# Interface mutations in a minibinder against a Thermococcus DUF835 protein

The target is a DUF835 domain-containing protein from an unclassified Thermococcus.

Target sequence: MKIFTLGGASGIFLCDHLEKWELFLTLLNSRKGFVISREPLSFVKRRLGSKEVPVLWLTKVEGENSVHPSRLPYLLQTLVDFMRGEDAPKVVLLDGFEYLVLENGFKPVFKFLTSLKDYALLNNTIVLLPLSKKAFDEREYAMLSKEFPRARSRE

Starting minibinder sequence: NPPIPEHYSNAVLEHIYDVLTDEPEMKDVVKKLMKKEGGIYSLKITKEDLEEFKKKVEAAKKNPDADYAPVAESFLEYLEEFYKKQQ

The two are predicted to dock like this:
Amino acid sequence: MKIFTLGGASGIFLCDHLEKWELFLTLLNSRKGFVISREPLSFVKRRLGSKEVPVLWLTKVEGENSVHPSRLPYLLQTLVDFMRGEDAPKVVLLDGFEYLVLENGFKPVFKFLTSLKDYALLNNTIVLLPLSKKAFDEREYAMLSKEFPRARSRE
Amino acid sequence: NPPIPEHYSNAVLEHIYDVLTDEPEMKDVVKKLMKKEGGIYSLKITKEDLEEFKKKVEAAKKNPDADYAPVAESFLEYLEEFYKKQQ
Repeated sequence: MKIFTLGGASGIFLCDHLEKWELFLTLLNSRKGFVISREPLSFVKRRLGSKEVPVLWLTKVEGENSVHPSRLPYLLQTLVDFMRGEDAPKVVLLDGFEYLVLENGFKPVFKFLTSLKDYALLNNTIVLLPLSKKAFDEREYAMLSKEFPRARSRE
Repeated sequence: NPPIPEHYSNAVLEHIYDVLTDEPEMKDVVKKLMKKEGGIYSLKITKEDLEEFKKKVEAAKKNPDADYAPVAESFLEYLEEFYKKQQ
């Protein structure tokens, strides 16, 4: 088992979709968590088991625990409230990044992420941002890579 | 969709301000609706300015190049609820 190098870190960290749940659940062991999910709540609950983690389903489907992808100010408010709510280490799984970009454009979502990063740094929070490199052109990925480090996988 | 929050924090108002004042179509009306003083953002809403903003949001929604339109629409929804509560 490899020592997980994100301990004591804060900010936004890129990861592959294939490792997002492994990374999130590892970090959740010592942290309070929040999930923004592209998958329905039943799938997320199966991943979480008995853990009590707030979840919002990123979808155009109306529901109590869902949020429309165009509502970036609402998402930012929700995550800032979580980060500032308790004086404890925190982890956010911000899934659905490509879907947010599709619905809002790259520029507004990038500005959303830089704002979110500032609050993550101030509030002892790790934000995991799963993405596929292939979903972005070279310029977009270069901006993401410059602004956000990659998470390290468990081994 | 969950309801609009009763109060956007300063962090969210700052984000909205940054996104919308970057756009020539929105800049002047947003600066009338939102005051920035020493990093603190507050609202000053008149019916006239709200109606002006609403017209610009509707135009932005019809413009495929207006990637800021969803943020503008979210802010309009917030302003309308805020204004309604002050009446």

All structures and effects described here are computed rather than measured, with each outcome drawn from a comparison of predicted interfaces.

## Binder helix 1 and the contact loops

Trial 1 introduces Val19→Glu + Glu23→Tyr into the starting binder, the first parent. Val19, in helix 1, rests against target Lys111, and Glu23, in the following loop, forms a salt bridge with target Lys107. Upon this double mutation, the complex is predicted to form far less readily, and the parent is kept. The variant has no reliable placement on the target. Losing a nonpolar contact, a charge pair or both could be responsible, and the two mutations cannot be judged separately.

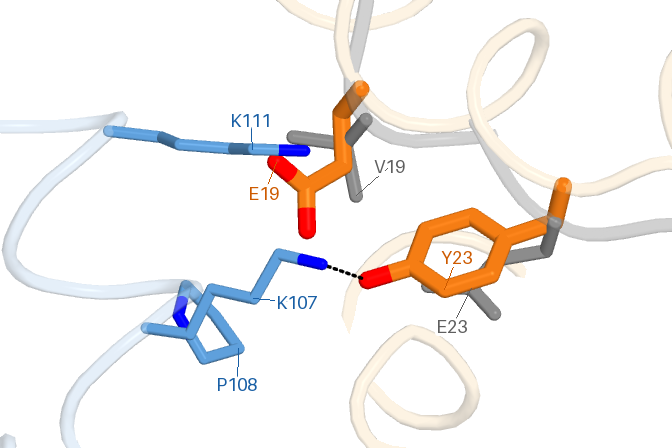
Val19→Glu + Glu23→Tyr, with old side chains in gray, new ones in orange and target Lys107, Pro108 and Lys111 in blue. The close-ups each come from a single predicted structure, whose polar contacts are dashed; the description keeps to bonds found in a majority of the models.

Trial 2 makes Glu14→Asp in helix 1, where the glutamate only grazes target Tyr119. Relative to the parent, the variant is predicted to bind about the same, and it is not adopted. Asp14 has no persistent target contact. Shortening a peripheral side chain while keeping its charge probably changes little.

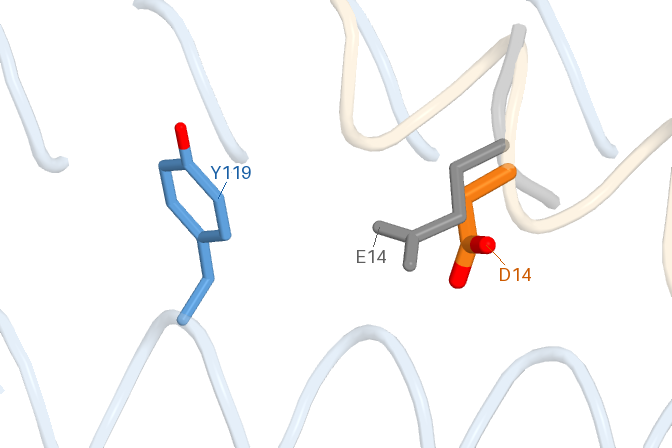
Glu14→Asp, shown with target Tyr119.

Trial 3 tests Tyr8→Asp in the N-terminal loop, where the tyrosine lies against target Pro73 and Gln77. The predicted effect on affinity is strongly detrimental, so Tyr8 stays. The model does not settle on a binding mode for the variant. A short, charged side chain may be a poor substitute for the ring, either in covering the target or in supporting the loop.

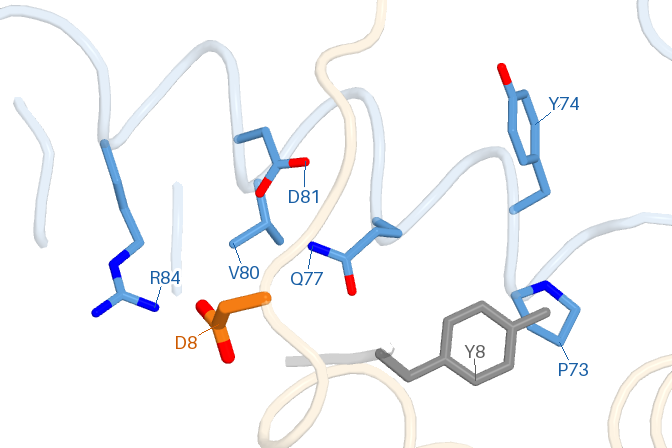
Tyr8→Asp, overlaid on the parent's pose, with target Pro73, Tyr74, Gln77 and Asp81.

Trial 4 makes Asp67→Ile at a binder loop position that touches target Pro108. The variant is expected to bind less tightly than the parent and is set aside. Its position on the target is too uncertain to assign contacts. One possibility is that an acidic residue suits the neighborhood of target Lys107 better than a hydrophobic one.

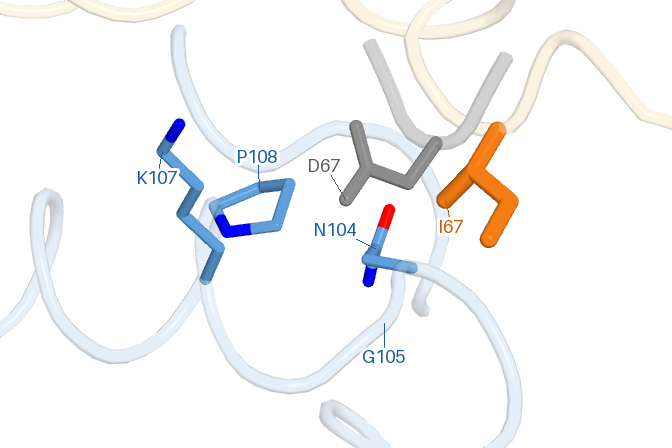
Asp67→Ile, shown with target Asn104, Gly105, Lys107 and Pro108.

Trial 5 makes Val12→Ile in helix 1, where the valine sits among target Pro73, Leu76 and Gln77. Per the model, the mutation probably lowers affinity sharply, and Val12 is retained. No dependable arrangement of the complex emerges. Isoleucine is larger by just one methylene group, which suggests a closely fitted site with little spare room.

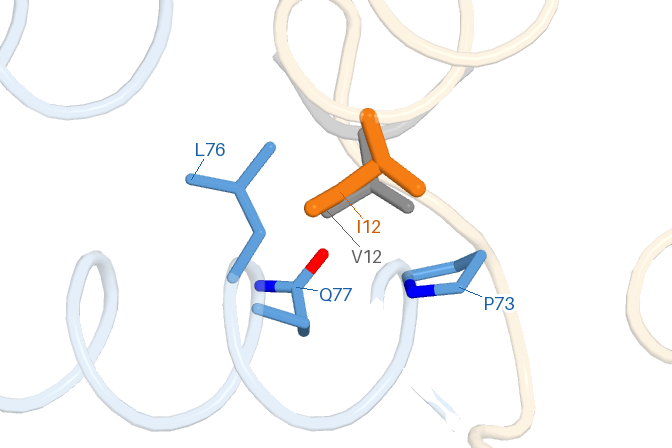
Val12→Ile, shown with target Pro73, Leu76 and Gln77.

## Binder helix 4 and the target surface around Pro73

Trial 6 introduces Ser74→Glu in binder helix 4, where the serine contacts target Pro73. Upon this mutation, the complex is predicted to form far more readily, and the variant becomes the parent. Glu74 lies against target Arg71 and Pro73, forms a salt bridge with that arginine and hydrogen bonds to the backbone of target Tyr74. Binder Val71 now reaches target Pro73, while binder Tyr8 loses its packing contacts and binder Asn1 stops resting on target Arg71. The longer, acidic side chain probably suits this spot because it can engage both a positive charge and the backbone near the start of a target helix, where amide groups often lack partners.

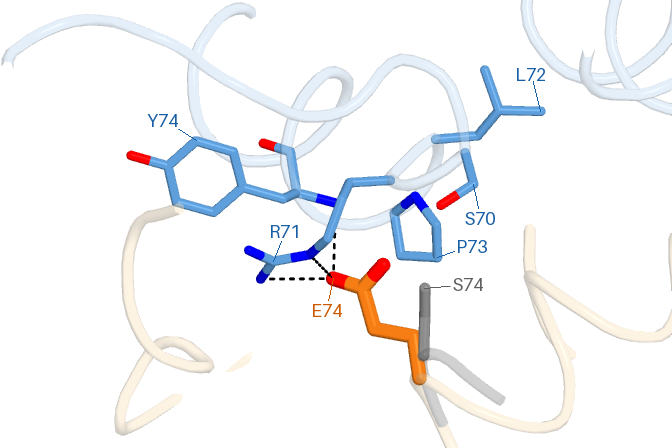
Ser74→Glu, shown with target Ser70, Arg71, Pro73 and Tyr74.

Trial 7 makes Glu74→Gln, exchanging the carboxylate that engages target Arg71 and the target Tyr74 backbone for a neutral amide. Relative to the parent, the variant is predicted to bind worse, so Glu74 is kept. Gln74 still touches target Arg71 and Pro73, but it forms no salt bridge and its backbone hydrogen bond shifts to target Ser70. Binder Pro2 also loses contact with target Val67. Since glutamine and glutamate are similar in size, the charge appears to matter.

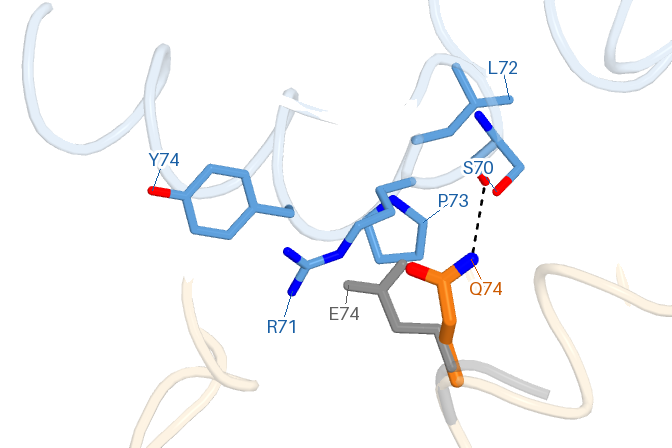
Glu74→Gln, shown with target Ser70, Arg71, Pro73 and Tyr74.

Trial 8 tests Glu74→Leu, placing a hydrocarbon side chain where the glutamate pairs with target Arg71. The modelled effect on affinity is strongly detrimental, and the parent stands. Leu74 keeps the packing against target Arg71 and Pro73 but makes neither polar interaction. Binder Pro2 and Val71 also lose their respective contacts with target Val67 and Pro73. The order of glutamate, then glutamine, then leucine suggests that charge and hydrogen bonding both contribute, and that filling the space is not enough.

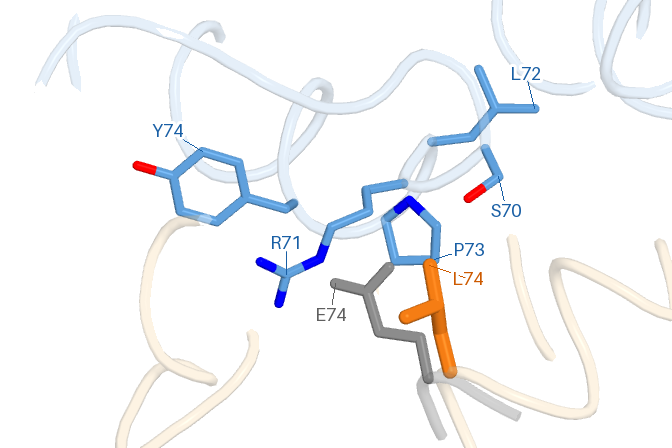
Glu74→Leu, shown with target Arg71, Leu72, Pro73 and Tyr74.

## The binder's N-terminal loop and the middle of helix 1

Trial 9 combines Pro2→Ser + His15→Trp. Pro2, in the N-terminal loop, touches target Val67 and Tyr74 and hydrogen bonds through its backbone to target Arg71. His15, in helix 1, lies against target Leu76, Lys111 and Phe112. The variant is predicted to bind less tightly than the parent and is dropped. Ser2 keeps the proline's contacts except target Val67. Trp15 adds target Leu72, Pro73 and Ser115, and binder Asp18 meets target Lys111. However, binder Ile16 and Val71 lose target Pro73, and binder Asn1 loses its bond to the backbone of target His68. The bulky indole may displace its neighbors, or serine may loosen the loop.

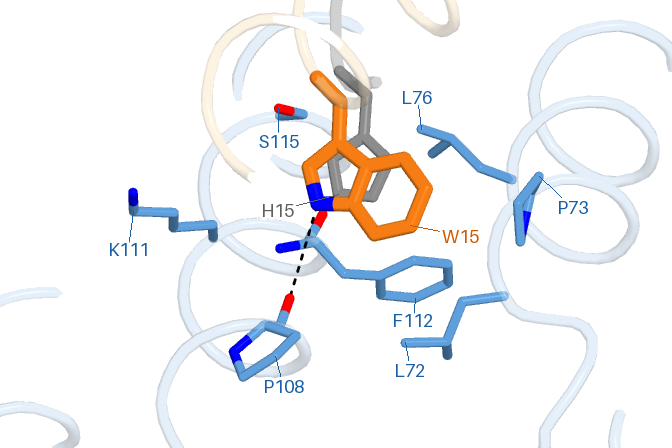
His15→Trp, shown with target Leu72, Pro73, Leu76, Lys111, Phe112 and Ser115.

Trial 10 makes Pro5→Tyr in the same loop, where the proline rests on target Tyr74 and Gln77. Per the model, the mutation probably boosts affinity, and it is carried forward. Tyr5 preserves both contacts and extends to target Thr78, adding packing and a hydrogen bond. The gain likely comes from a ring that spans more of the target helix while offering a polar tip.

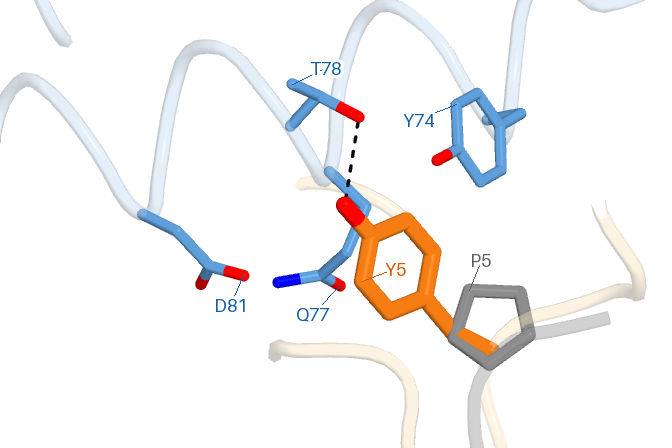
Pro5→Tyr, shown with target Tyr74, Gln77, Thr78 and Asp81.

Trial 11 pairs Asn1→Gln + Glu81→Asn. At the binder's N terminus, Asn1 hydrogen bonds with target Glu62, His68 and Arg71, whereas Glu81, in helix 4, has no lasting target contact. With both mutations, the complex is predicted to form about as readily, and the parent is unchanged. Gln1 keeps only the hydrogen bond to the target His68 backbone but leans on target Val67 and His68. Binder Asn81 remains unengaged. New packing at the terminus may offset the lost hydrogen bonds.

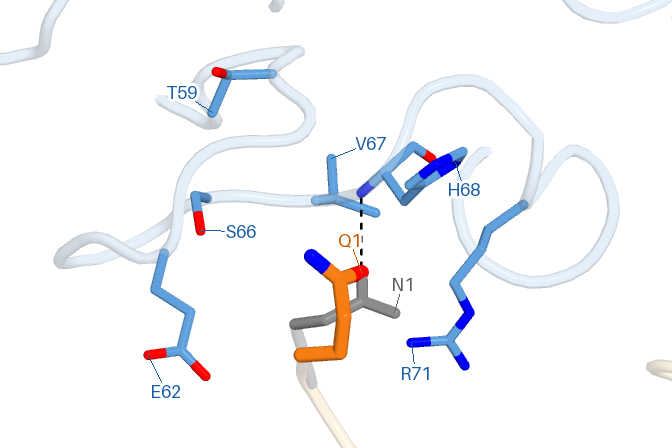
Asn1→Gln, shown with target Glu62, Val67, His68 and Arg71.

Trial 12 introduces His15→Tyr + Asp22→Glu, both in helix 1. His15 contacts target Leu76, Lys111 and Phe112, and Asp22 lies against that lysine in a salt bridge. Relative to the parent, the variant is predicted to bind better, and both mutations are adopted. Tyr15 retains the histidine's contacts, adds target Leu72 and hydrogen bonds to the backbone of target Pro108. Glu22 maintains the salt bridge, and binder Tyr8 regains target Gln77. The new hydrogen bond is a plausible contributor, although this trial isolates neither mutation.

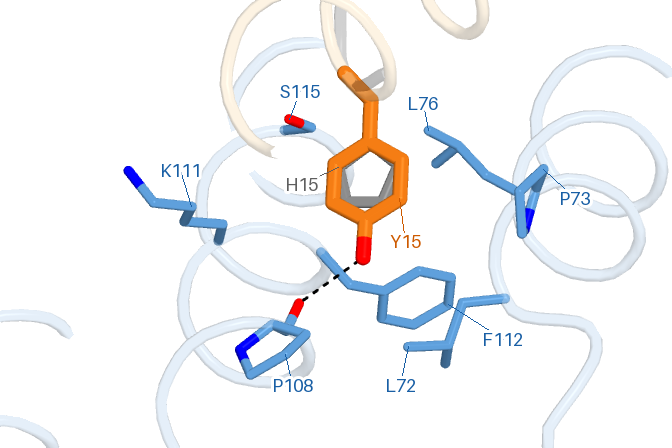
His15→Tyr, shown with target Leu72, Leu76, Pro108, Lys111 and Phe112.

Trial 13 makes Tyr15→Asn, removing the ring that contacts target Leu72, Leu76, Lys111 and Phe112, along with its bond to target Pro108. Essentially no effect on affinity is expected, and Tyr15 stays. Asn15 touches target Leu76 and Ser115, and hydrogen bonds to that serine and to the backbone of target Lys111. An aromatic ring therefore seems dispensable when polar contacts compensate. Tyrosine and asparagine both bond to the target backbone, which may explain their similar standing.

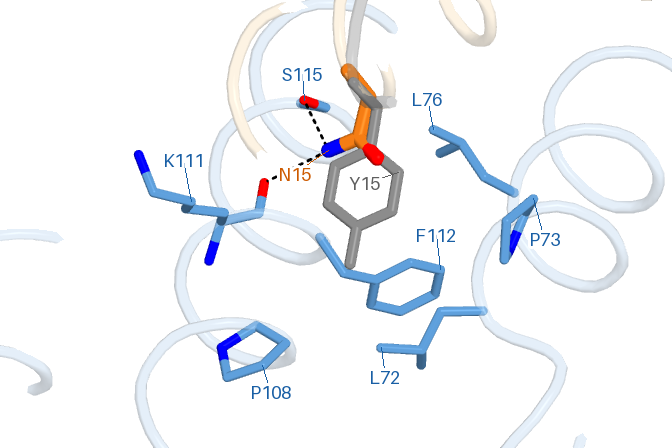
Tyr15→Asn, shown with target Leu76, Pro108, Lys111, Phe112 and Ser115.

## The end of binder helix 1 and the outer loop contacts

Trial 14 makes Glu22→Ala at the end of helix 1, where the glutamate forms a salt bridge with target Lys111. The variant is predicted to bind about as tightly as the parent, which is retained. Ala22 hardly reaches the lysine, but binder Asp67 gains a salt bridge with target Lys107, and binder Asn1 settles against target His68. Either the original bridge contributes little, as is common for solvent-exposed charge pairs, or the new contacts make up for it.

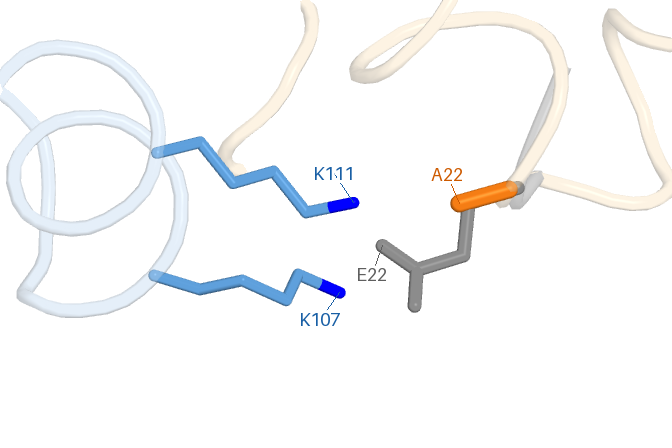
Glu22→Ala, shown with target Lys107 and Lys111.

Trial 15 tests Glu22→Tyr, replacing the same partner of target Lys111 with an aromatic residue. Per the model, the mutation probably leaves affinity about unchanged, and it is not carried forward. Tyr22 lies along target Lys107 and Lys111. Binder Asp18 gains contact with target Lys111 and binder Asp67 pairs with target Lys107, while binder Tyr8 loses target Gln77. Position 22 appears permissive, since acidic, small and aromatic side chains fare alike.

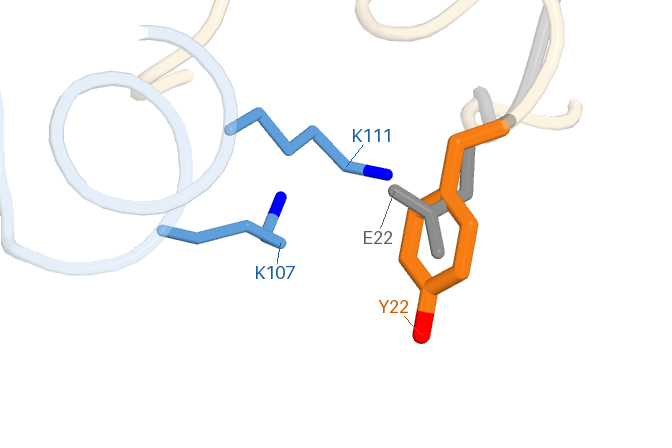
Glu22→Tyr, shown with target Lys107 and Lys111.

Trial 16 combines Pro3→Tyr + Asp67→Ile in two binder loops. Pro3 only brushes target Arg71 and Tyr74, and Asp67 rests on target Pro108. Upon these mutations, the complex is predicted to form far less readily, and the parent is kept. The Tyr3 backbone hydrogen bonds to target Arg71, Ile67 still touches target Pro108, and binder Glu22 gains a salt bridge with target Lys107. However, binder Asn1 loses its hydrogen bonds to target Glu62 and His68, and binder Pro2 leaves target Val67. Asp67→Ile was unfavorable alone in an earlier parent and probably contributes here, while removing the rigid proline may also unsettle the N terminus.

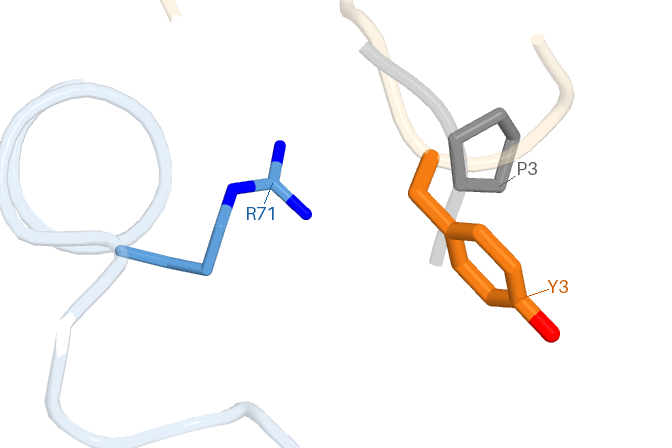
Pro3→Tyr, shown with target Arg71.

## The interface as a whole

The best design is the parent established in trial 12, carrying Pro5→Tyr + His15→Tyr + Asp22→Glu + Ser74→Glu. It is predicted to bind far better than the starting design, and its interface is modelled with confidence.

Final minibinder sequence: NPPIYEHYSNAVLEYIYDVLTEEPEMKDVVKKLMKKEGGIYSLKITKEDLEEFKKKVEAAKKNPDADYAPVAEEFLEYLEEFYKKQQ

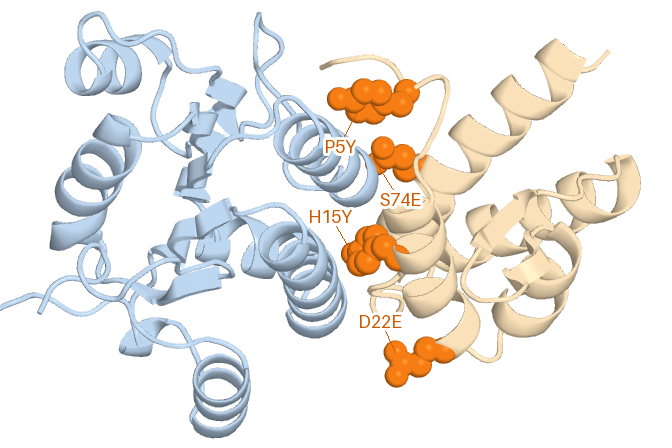
The whole final complex, with the target in pale blue, the binder in pale orange and side chains that differ from the start as orange spheres.

The predictions favor a binder that surrounds target Pro73 with close packing, here from binder Val12, Ile16 and Val71, and adds well-placed polar groups nearby. The clearest preference is for glutamate at binder position 74, which reaches both target Arg71 and the backbone of target Tyr74. Tyrosine is favored at binder position 5, where it extends to target Thr78. At position 15, tyrosine and asparagine serve about equally, each hydrogen bonding to the target backbone. Binder positions 14 and 22 tolerate the substitutions tried, as do positions 1 and 81 when changed together.

Within the binder, the predictions disfavor neutralizing Glu74, enlarging Val12 to isoleucine, replacing Tyr8 with aspartate and replacing Asp67 with isoleucine. They also argue for keeping Pro2, Pro3, Val19 and Glu23 and for avoiding tryptophan at position 15, although that evidence comes only from paired mutations.